Reading a nanobody's interface with an acylphosphatase

The target was an acylphosphatase from Microbacterium hominis, a small enzyme that hydrolyzes acyl phosphates. Its site combined a glycine-rich loop, an adjoining helix and neighboring loops.

Target sequence: MMRVHLVARGGVQGVGYRFTMEAVAARVGATGWVRNRPDGSVEAEVEGSDAAVADVVDWARRGPRGGWVDDVQVEQIAPEGSGVFEIRRDG

Starting nanobody: QVQLVESGGGLVQAGGSLRLSCAASGATLINIGMTWFRQAPGKEREFVAAVNIKTGGTTYLPSVKGRFTISRDNAKNTVYLQMSSLKPEDTAVYYCGGEYISGTNPSEFYDYWGQGTQVTVSS

Backbone model:
């Protein structure tokens, strides 16, 4: 099990990025969470097999539409044993 | 609270057109984005199109790009999905989703979904 923390920047809010990431995660069997941040970025943690996590990260760098994602910072972190992938409401 | 109500679905022949509407009411939150999804029986929910309310930027599922157009009427708090050159594989329930923030606490994000409108494309 591998887990990453990521922060995506660019035109990533208000374009269905979080909803689409949720659908991608479900398809590949990844768990974790995603949220909008007040600074306009999208933050997520993604846990799963190495392949599942790589697939979600690859998607995250493209977004719903290529070229709208300026940067995705990715850091490997300790797995937490998440059971679902959720959209978090966060302040 | 926000309520989202889809309308404009129905039965249409292949090659035809429909215009879906997603009207928002219940006005204490600030809309930042609207997204259309669809789900056919036995299939996963599929992203169709999104529009960012602040920038006007749009995004489309590749298989509908060039056939579907998402737009927003800011004065009416309504987003539209103009569908043309419809195919039987476009048959699904279409849902709108809205992304919102609190006017009093902009760090609070809210998501709402409509109940869906059926689109059936006959050959």
């Amino acid at each position: 099990m591998m887990r990453v923390h990521l922060v995506a920047r660019g035109g990533v809010q208000g374009v269905g990025y979080r909803f689409t990431m949720e659908a991608v995660a479900a398809r590949v069997g990844a768990t974790g969470w995603v949220r909008n941040r007040p600074d306009g970025s999208v933050e997520a943690e993604v846990e799963g097999s190495d392949a599942a996590v790589a697939d979600v990260v690859d998607w995250a760098r493209r977004g719903p539409r290529g070229g709208w994602v300026d940067d995705v910072q990715v850091e490997q972190i300790a797995p937490e044993g998440s059971g679902v992938f959720e959209i978090r409401r966060d302040g | 609270q926000v309520q989202l109500v889809e309308s404009g679905g129905g039965l249409v022949q292949a090659g035809g057109s429909l215009r879906l509407s997603c009207a928002a009411s219940g006005a204490t939150l600030i809309n930042i984005g609207m997204t259309w999804f669809r789900q056919a029986p036995g299939k996963e929910r599929e992203f169709v199109a999104a529009v960012n309310i602040k920038t006007g930027g749009t995004t489309y599922l590749p298989s509908v790009k060039g056939r579907f157009t998402i737009s927003r009427d800011n004065a009416k708090n309504t987003v539209y999905l103009q569908m043309s050159s419809l195919k039987p594989e476009d048959t699904a329930v279409y849902y709108c989703g809205g992304e919102y923030i609190s006017g009093t606490n902009p760090s609070e994000f809210y998501d709402y979904w409509g109940q869906g409108t059926q689109v059936t494309v006959s050959s």

Numbering runs sequentially along each chain, without an antibody scheme. All structures and binding effects described here were computed, and none was measured.

The first step was V51L in the binder's CDR2, where valine grazed target G14. The binder bearing V51L was predicted to engage the target far less tightly than the starting design. No reliable pose emerged, which so slight a contact did not explain. The starting design remained the best so far.

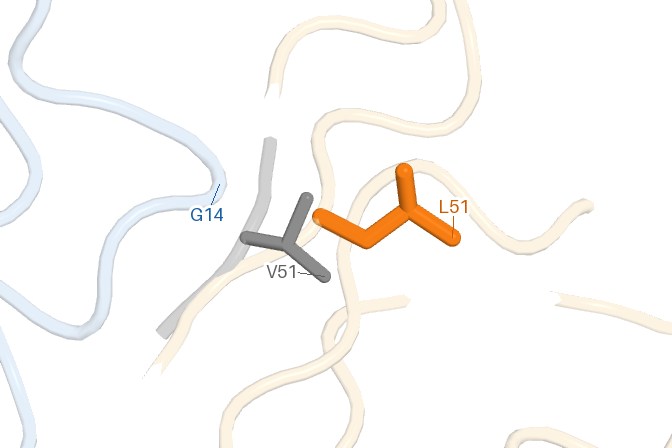
V51L near target G14, with the old side chain gray, the new one orange and target residues blue. In every panel, a dashed line is a polar contact in that particular model; some don't hold up in repeat predictions, and the text doesn't count them.

The swap I32V shortened a CDR1 side chain that also brushed target G14. The predicted takeaway was that binding deteriorated sharply, and the swap was dropped. The model could not place the variant confidently, so isoleucine's exact shape may have mattered.

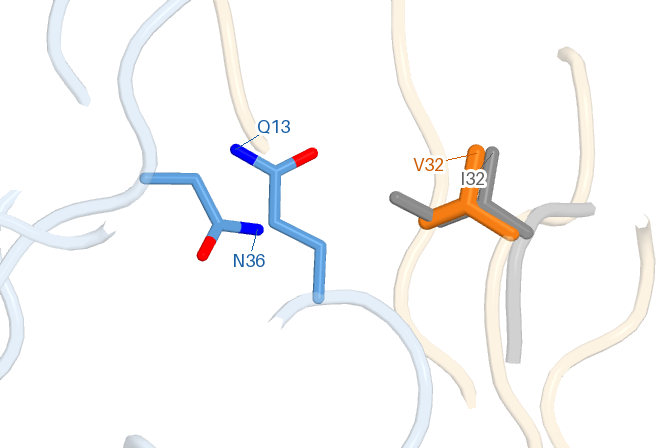
I32V overlaid on the earlier pose, with target Q13 and N36.

N52T replaced a CDR2 asparagine that hydrogen-bonded to the backbone of target Q13. Modelling suggested much poorer binding, so N52 stayed. The pose became uncertain, perhaps because threonine could not offer a hydrogen bond with the amide's reach and geometry.

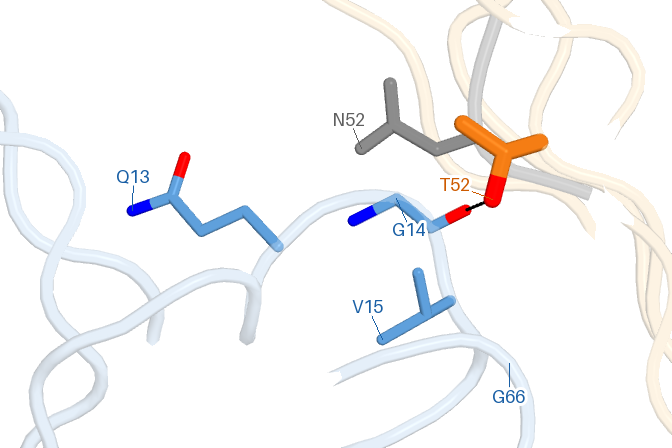
N52T with target Q13, G14, V15 and G66.

G33Y put a ring on a CDR1 glycine that lightly touched target G14. The computed consequence was greatly weakened binding, and glycine was retained. No dependable pose formed, and there was probably little room for a side chain so near the target's loop.

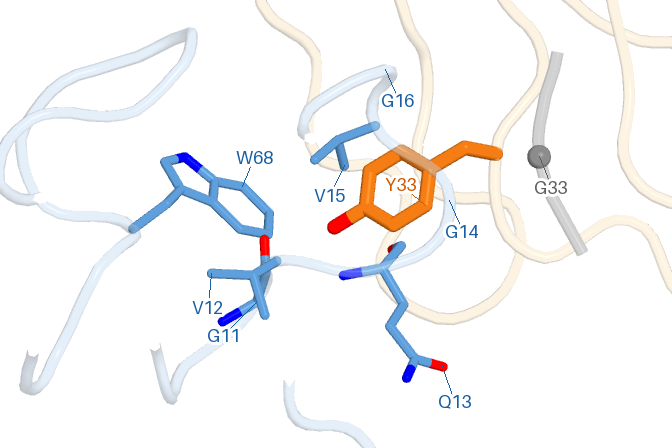
G33Y overlaid on the earlier pose, with target residues G11 to G16 and W68.

D111N neutralized a CDR3 aspartate that formed a salt bridge with target R18 and packed against F19. This binder was predicted to hold the target far less tightly and was set aside. Its placement was uncertain. Because asparagine is nearly the same shape, the missing charge was the likely cause.

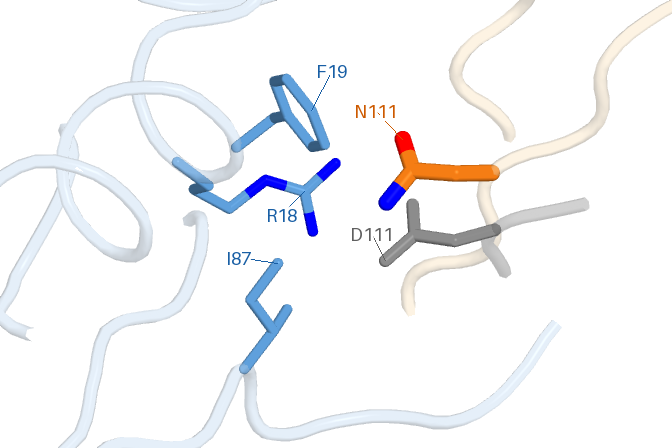
D111N with target R18, F19 and I87.

T35L changed a CDR1 threonine that skimmed target V15, G16 and F19. Predicted binding improved, making this the best design so far. Leucine packed against F19, probably a better partner for that ring than a short, polar side chain. Binder T58 and T59 gained hydrogen bonds to the backbone of target G66 and V15, respectively. Meanwhile, binder R45 lost its salt bridge to E22, T59 its packing on R65, and E99 its hydrogen bond to G14.

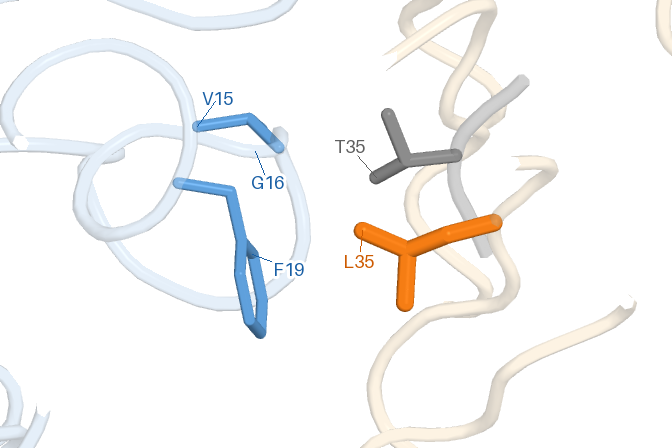
T35L with target V15, G16 and F19.

With L35 in place, D111K reversed the charge of the binder residue paired with target R18. The calculation suggested much poorer binding, and aspartate stayed. No convincing pose was found, consistent with repulsion between lysine and arginine.

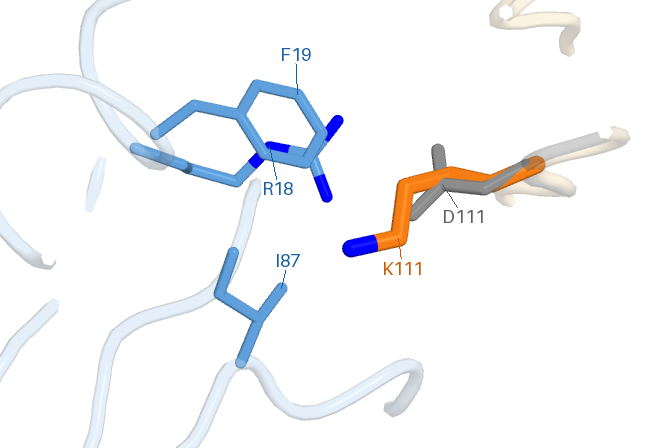
D111K overlaid on the earlier pose, with target R18, F19 and I87.

D111W offered a large aromatic ring in place of the same salt bridge to target R18. The expected consequence was severely weakened binding, so it was discarded. The complex was poorly defined, suggesting that bulk could not substitute for charge.

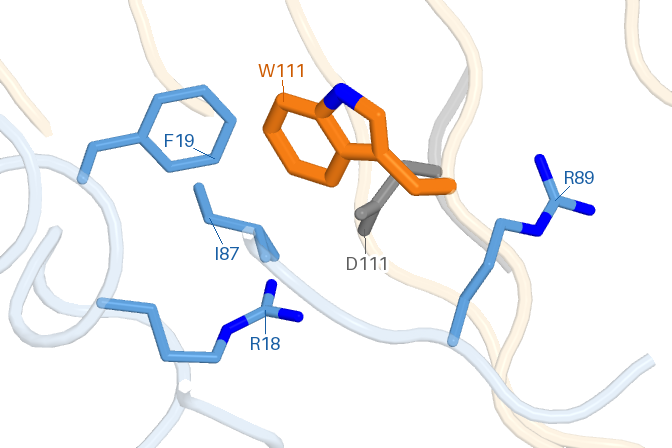
D111W with target R18, F19, I87 and R89.

N52D altered a binder residue that now hydrogen-bonded to the target's Q13 backbone, made a backbone-to-backbone bond with G14, and packed on G14 and V15. The variant was predicted to engage far less tightly than the best design so far, and was dropped. It had no trustworthy pose. Aspartate, like threonine, lacks the amide NH2 that probably served the target's backbone.

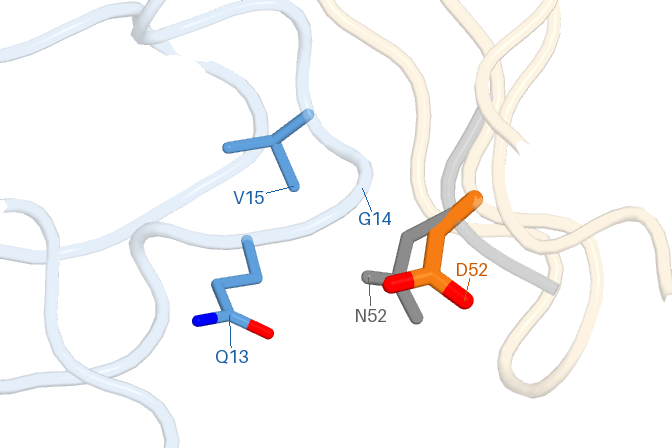
N52D with target Q13, G14 and V15.

I32S made a small, polar residue of the CDR1 isoleucine that brushed target Q13, G14 and N36. Computed binding deteriorated steeply, and isoleucine stayed. As with valine, no firm pose appeared. Such light contacts did not account for this, though I32 might have supported its own loop.

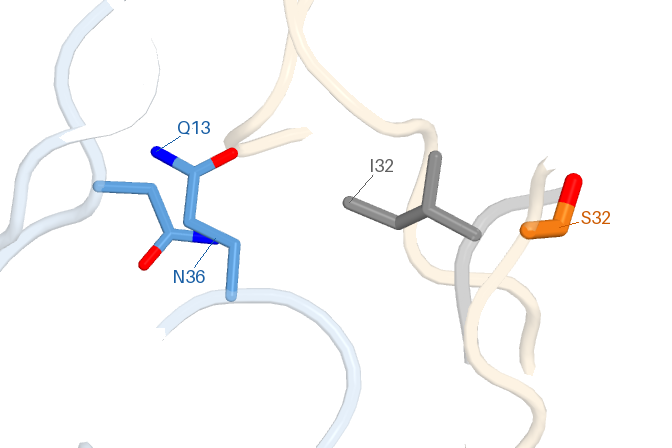
I32S with target Q13 and N36.

G33D added a short, acidic side chain where the binder grazed target G14. Modelling pointed to much poorer binding, and the swap was left behind. The pose was unresolved, hinting that even a modest side chain did not fit.

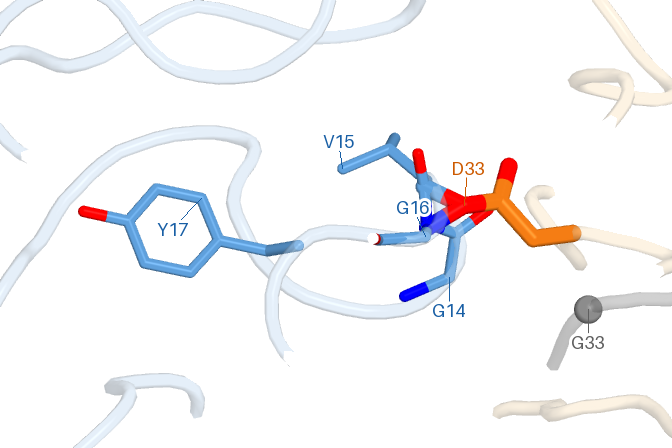
G33D with target G14, V15, G16 and Y17.

G33F tried a nonpolar ring at that same light contact with target G14. The predicted result was greatly weakened binding, again leaving glycine in place, and no credible pose emerged. With polar, charged and nonpolar replacements faring alike, glycine's small size or backbone freedom seemed to be what counted.

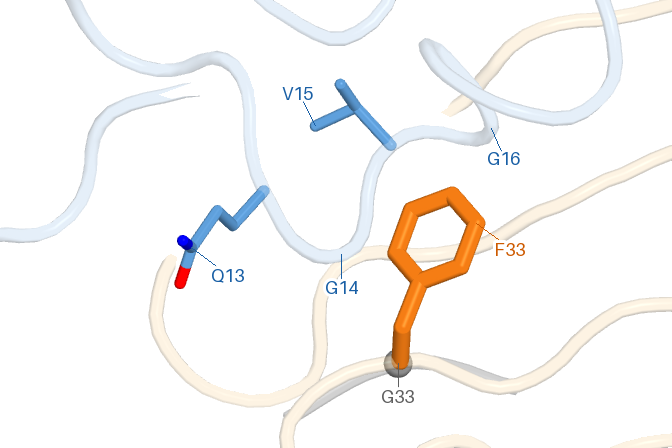
G33F overlaid on the earlier pose, with target Q13 to G16.

T55F enlarged a CDR2 residue that had no consistent contact with the target. The binder bearing it was predicted to engage far more tightly and became the best design so far. The ring packed against target G11, V15, G67 and W68, probably covering an unused nonpolar patch where glycines allowed a close approach. Binder F47 also gained packing on G16, and A50 on V15, while S107 lost its contact with P38.

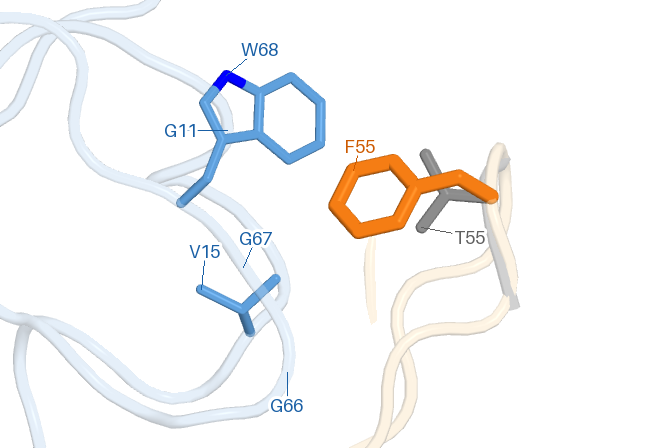
T55F with target G11, V15, G66, G67 and W68.

On the design carrying L35 and F55, D111Y exchanged the salt bridge partner of target R18 for tyrosine. Predicted binding fell sharply, and aspartate was kept. The pose was again uncertain. Every replacement tried here had removed the negative charge, the simplest explanation for their shared outcome.

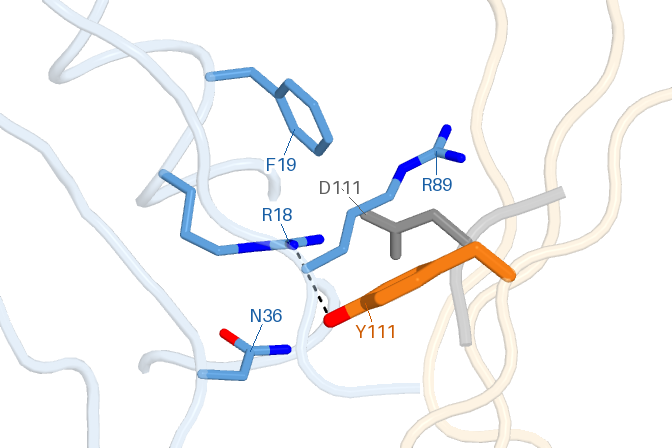
D111Y with target R18, F19, N36 and R89.

F109Q replaced a CDR3 ring that lay against target Q13, N36, R37 and P38. The calculation indicated much poorer binding, so it was not adopted. Glutamine packed on target D90 instead, suggesting that a polar side chain was ill suited to covering the original patch.

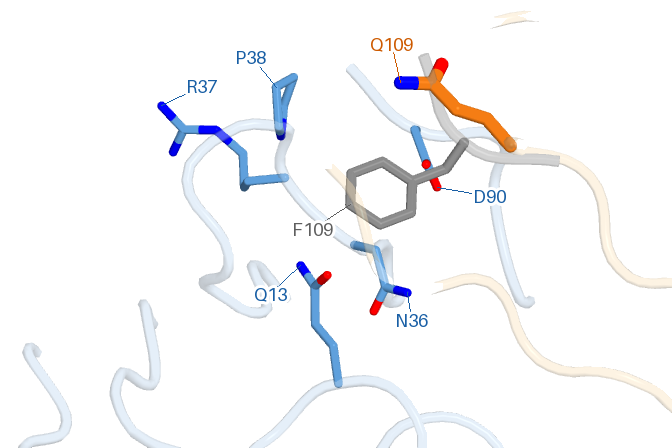
F109Q with target Q13, N36, R37, P38 and D90.

F109R put a positive charge in place of that ring on target Q13, N36, R37 and P38. The modelled consequence was greatly weakened binding, and it too was discarded. No reliable pose formed, possibly because arginine was both polar and repelled by R37.

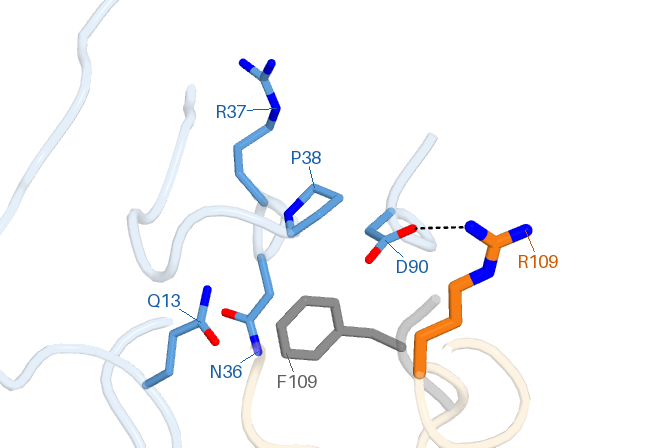
F109R with target Q13, N36, R37, P38 and D90.

F109M substituted a flexible, sulfur-containing chain for the ring on those same target residues. This binder was predicted to engage more tightly and became the best design so far. Methionine kept the packing on N36, R37 and P38, though not Q13. Binder I101 gained packing on P38, and E99 regained its hydrogen bond to the G14 backbone. The position apparently needed nonpolar character, and a pliable chain may have let its neighbors settle closer.

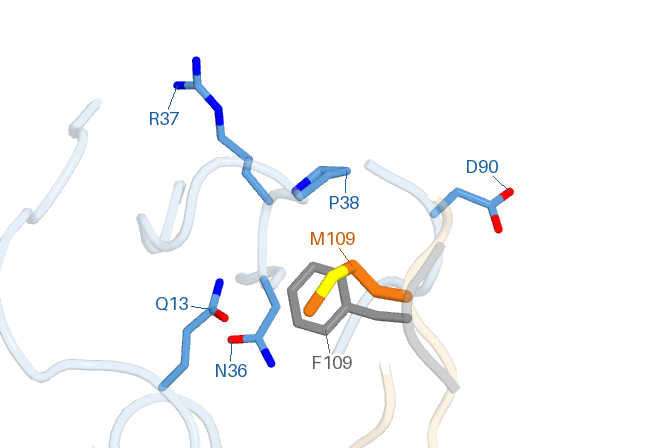
F109M with target Q13, N36, R37, P38 and D90.

With M109 carried forward, I32L moved the branch point of a CDR1 side chain that now packed on target Q13. Computed binding deteriorated greatly, so isoleucine remained. Leucine only brushed Q13 and G14, and binder I101 lost its packing on P38. Together with valine and serine, this suggested that both length and branching mattered.

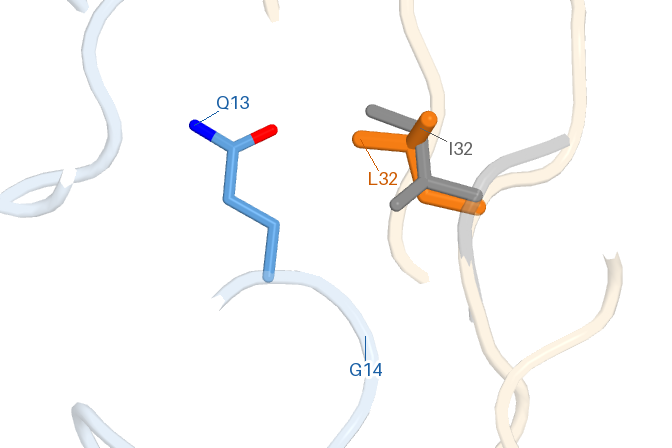
I32L with target Q13 and G14.

G57T added a branched side chain to a CDR2 glycine that grazed target G66. Modelling suggested far poorer binding, and the swap was dropped. Threonine packed on G66 and hydrogen-bonded to its backbone, but binder F55 lost its packing on G11, V15 and G67. The new contacts probably came at the cost of unseating that more valuable ring.

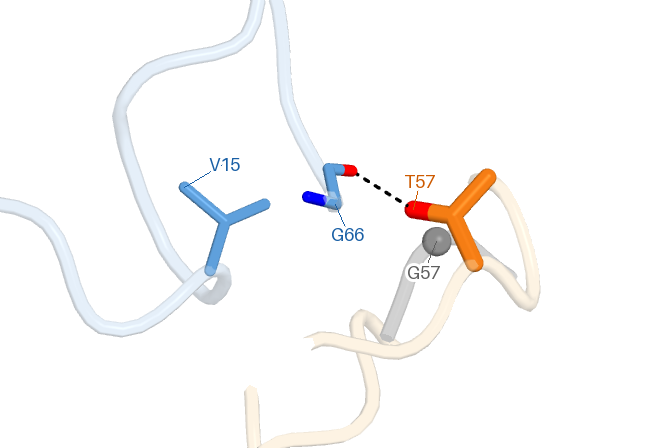
G57T with target V15 and G66.

The best design overall carried T35L, T55F and F109M. It had a confidently modelled interface and was predicted to bind far better than the starting design.

Final nanobody: QVQLVESGGGLVQAGGSLRLSCAASGATLINIGMLWFRQAPGKEREFVAAVNIKFGGTTYLPSVKGRFTISRDNAKNTVYLQMSSLKPEDTAVYYCGGEYISGTNPSEMYDYWGQGTQVTVSS

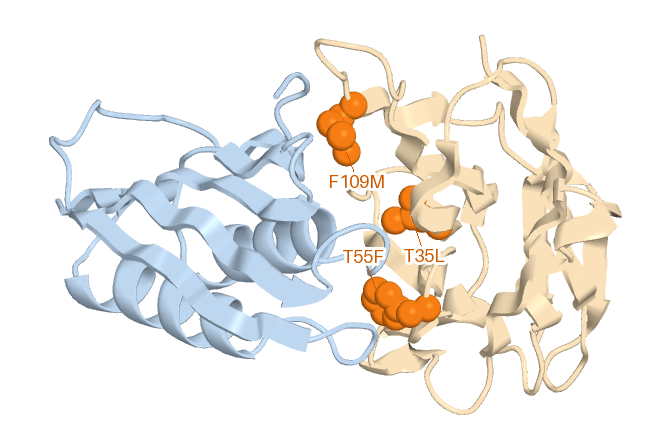
The final complex, with the target pale blue, the binder pale orange and side chains changed from the start as orange spheres.

For this target, the predictions favored nonpolar cover on three patches: leucine at binder position 35 against target F19, phenylalanine at 55 against G11, V15, G67 and W68, and methionine at 109 against N36, R37 and P38. Framework residues F37, F47 and W113 also surrounded F19 in the final model, though they were never varied.

The predictions also favored an acidic residue at binder position 111 facing target R18, and asparagine at 52 against the backbone of the Q13 to V15 loop. Binder E99 paired with R18 too, R45 again paired with E22, and T58 and T59 bonded to target backbone, all untested by swaps. The changes to avoid were removing the charge at 111, putting polar or positive side chains at 109, enlarging G33 or G57, and reshaping I32 or V51, where even conservative swaps carried large predicted costs.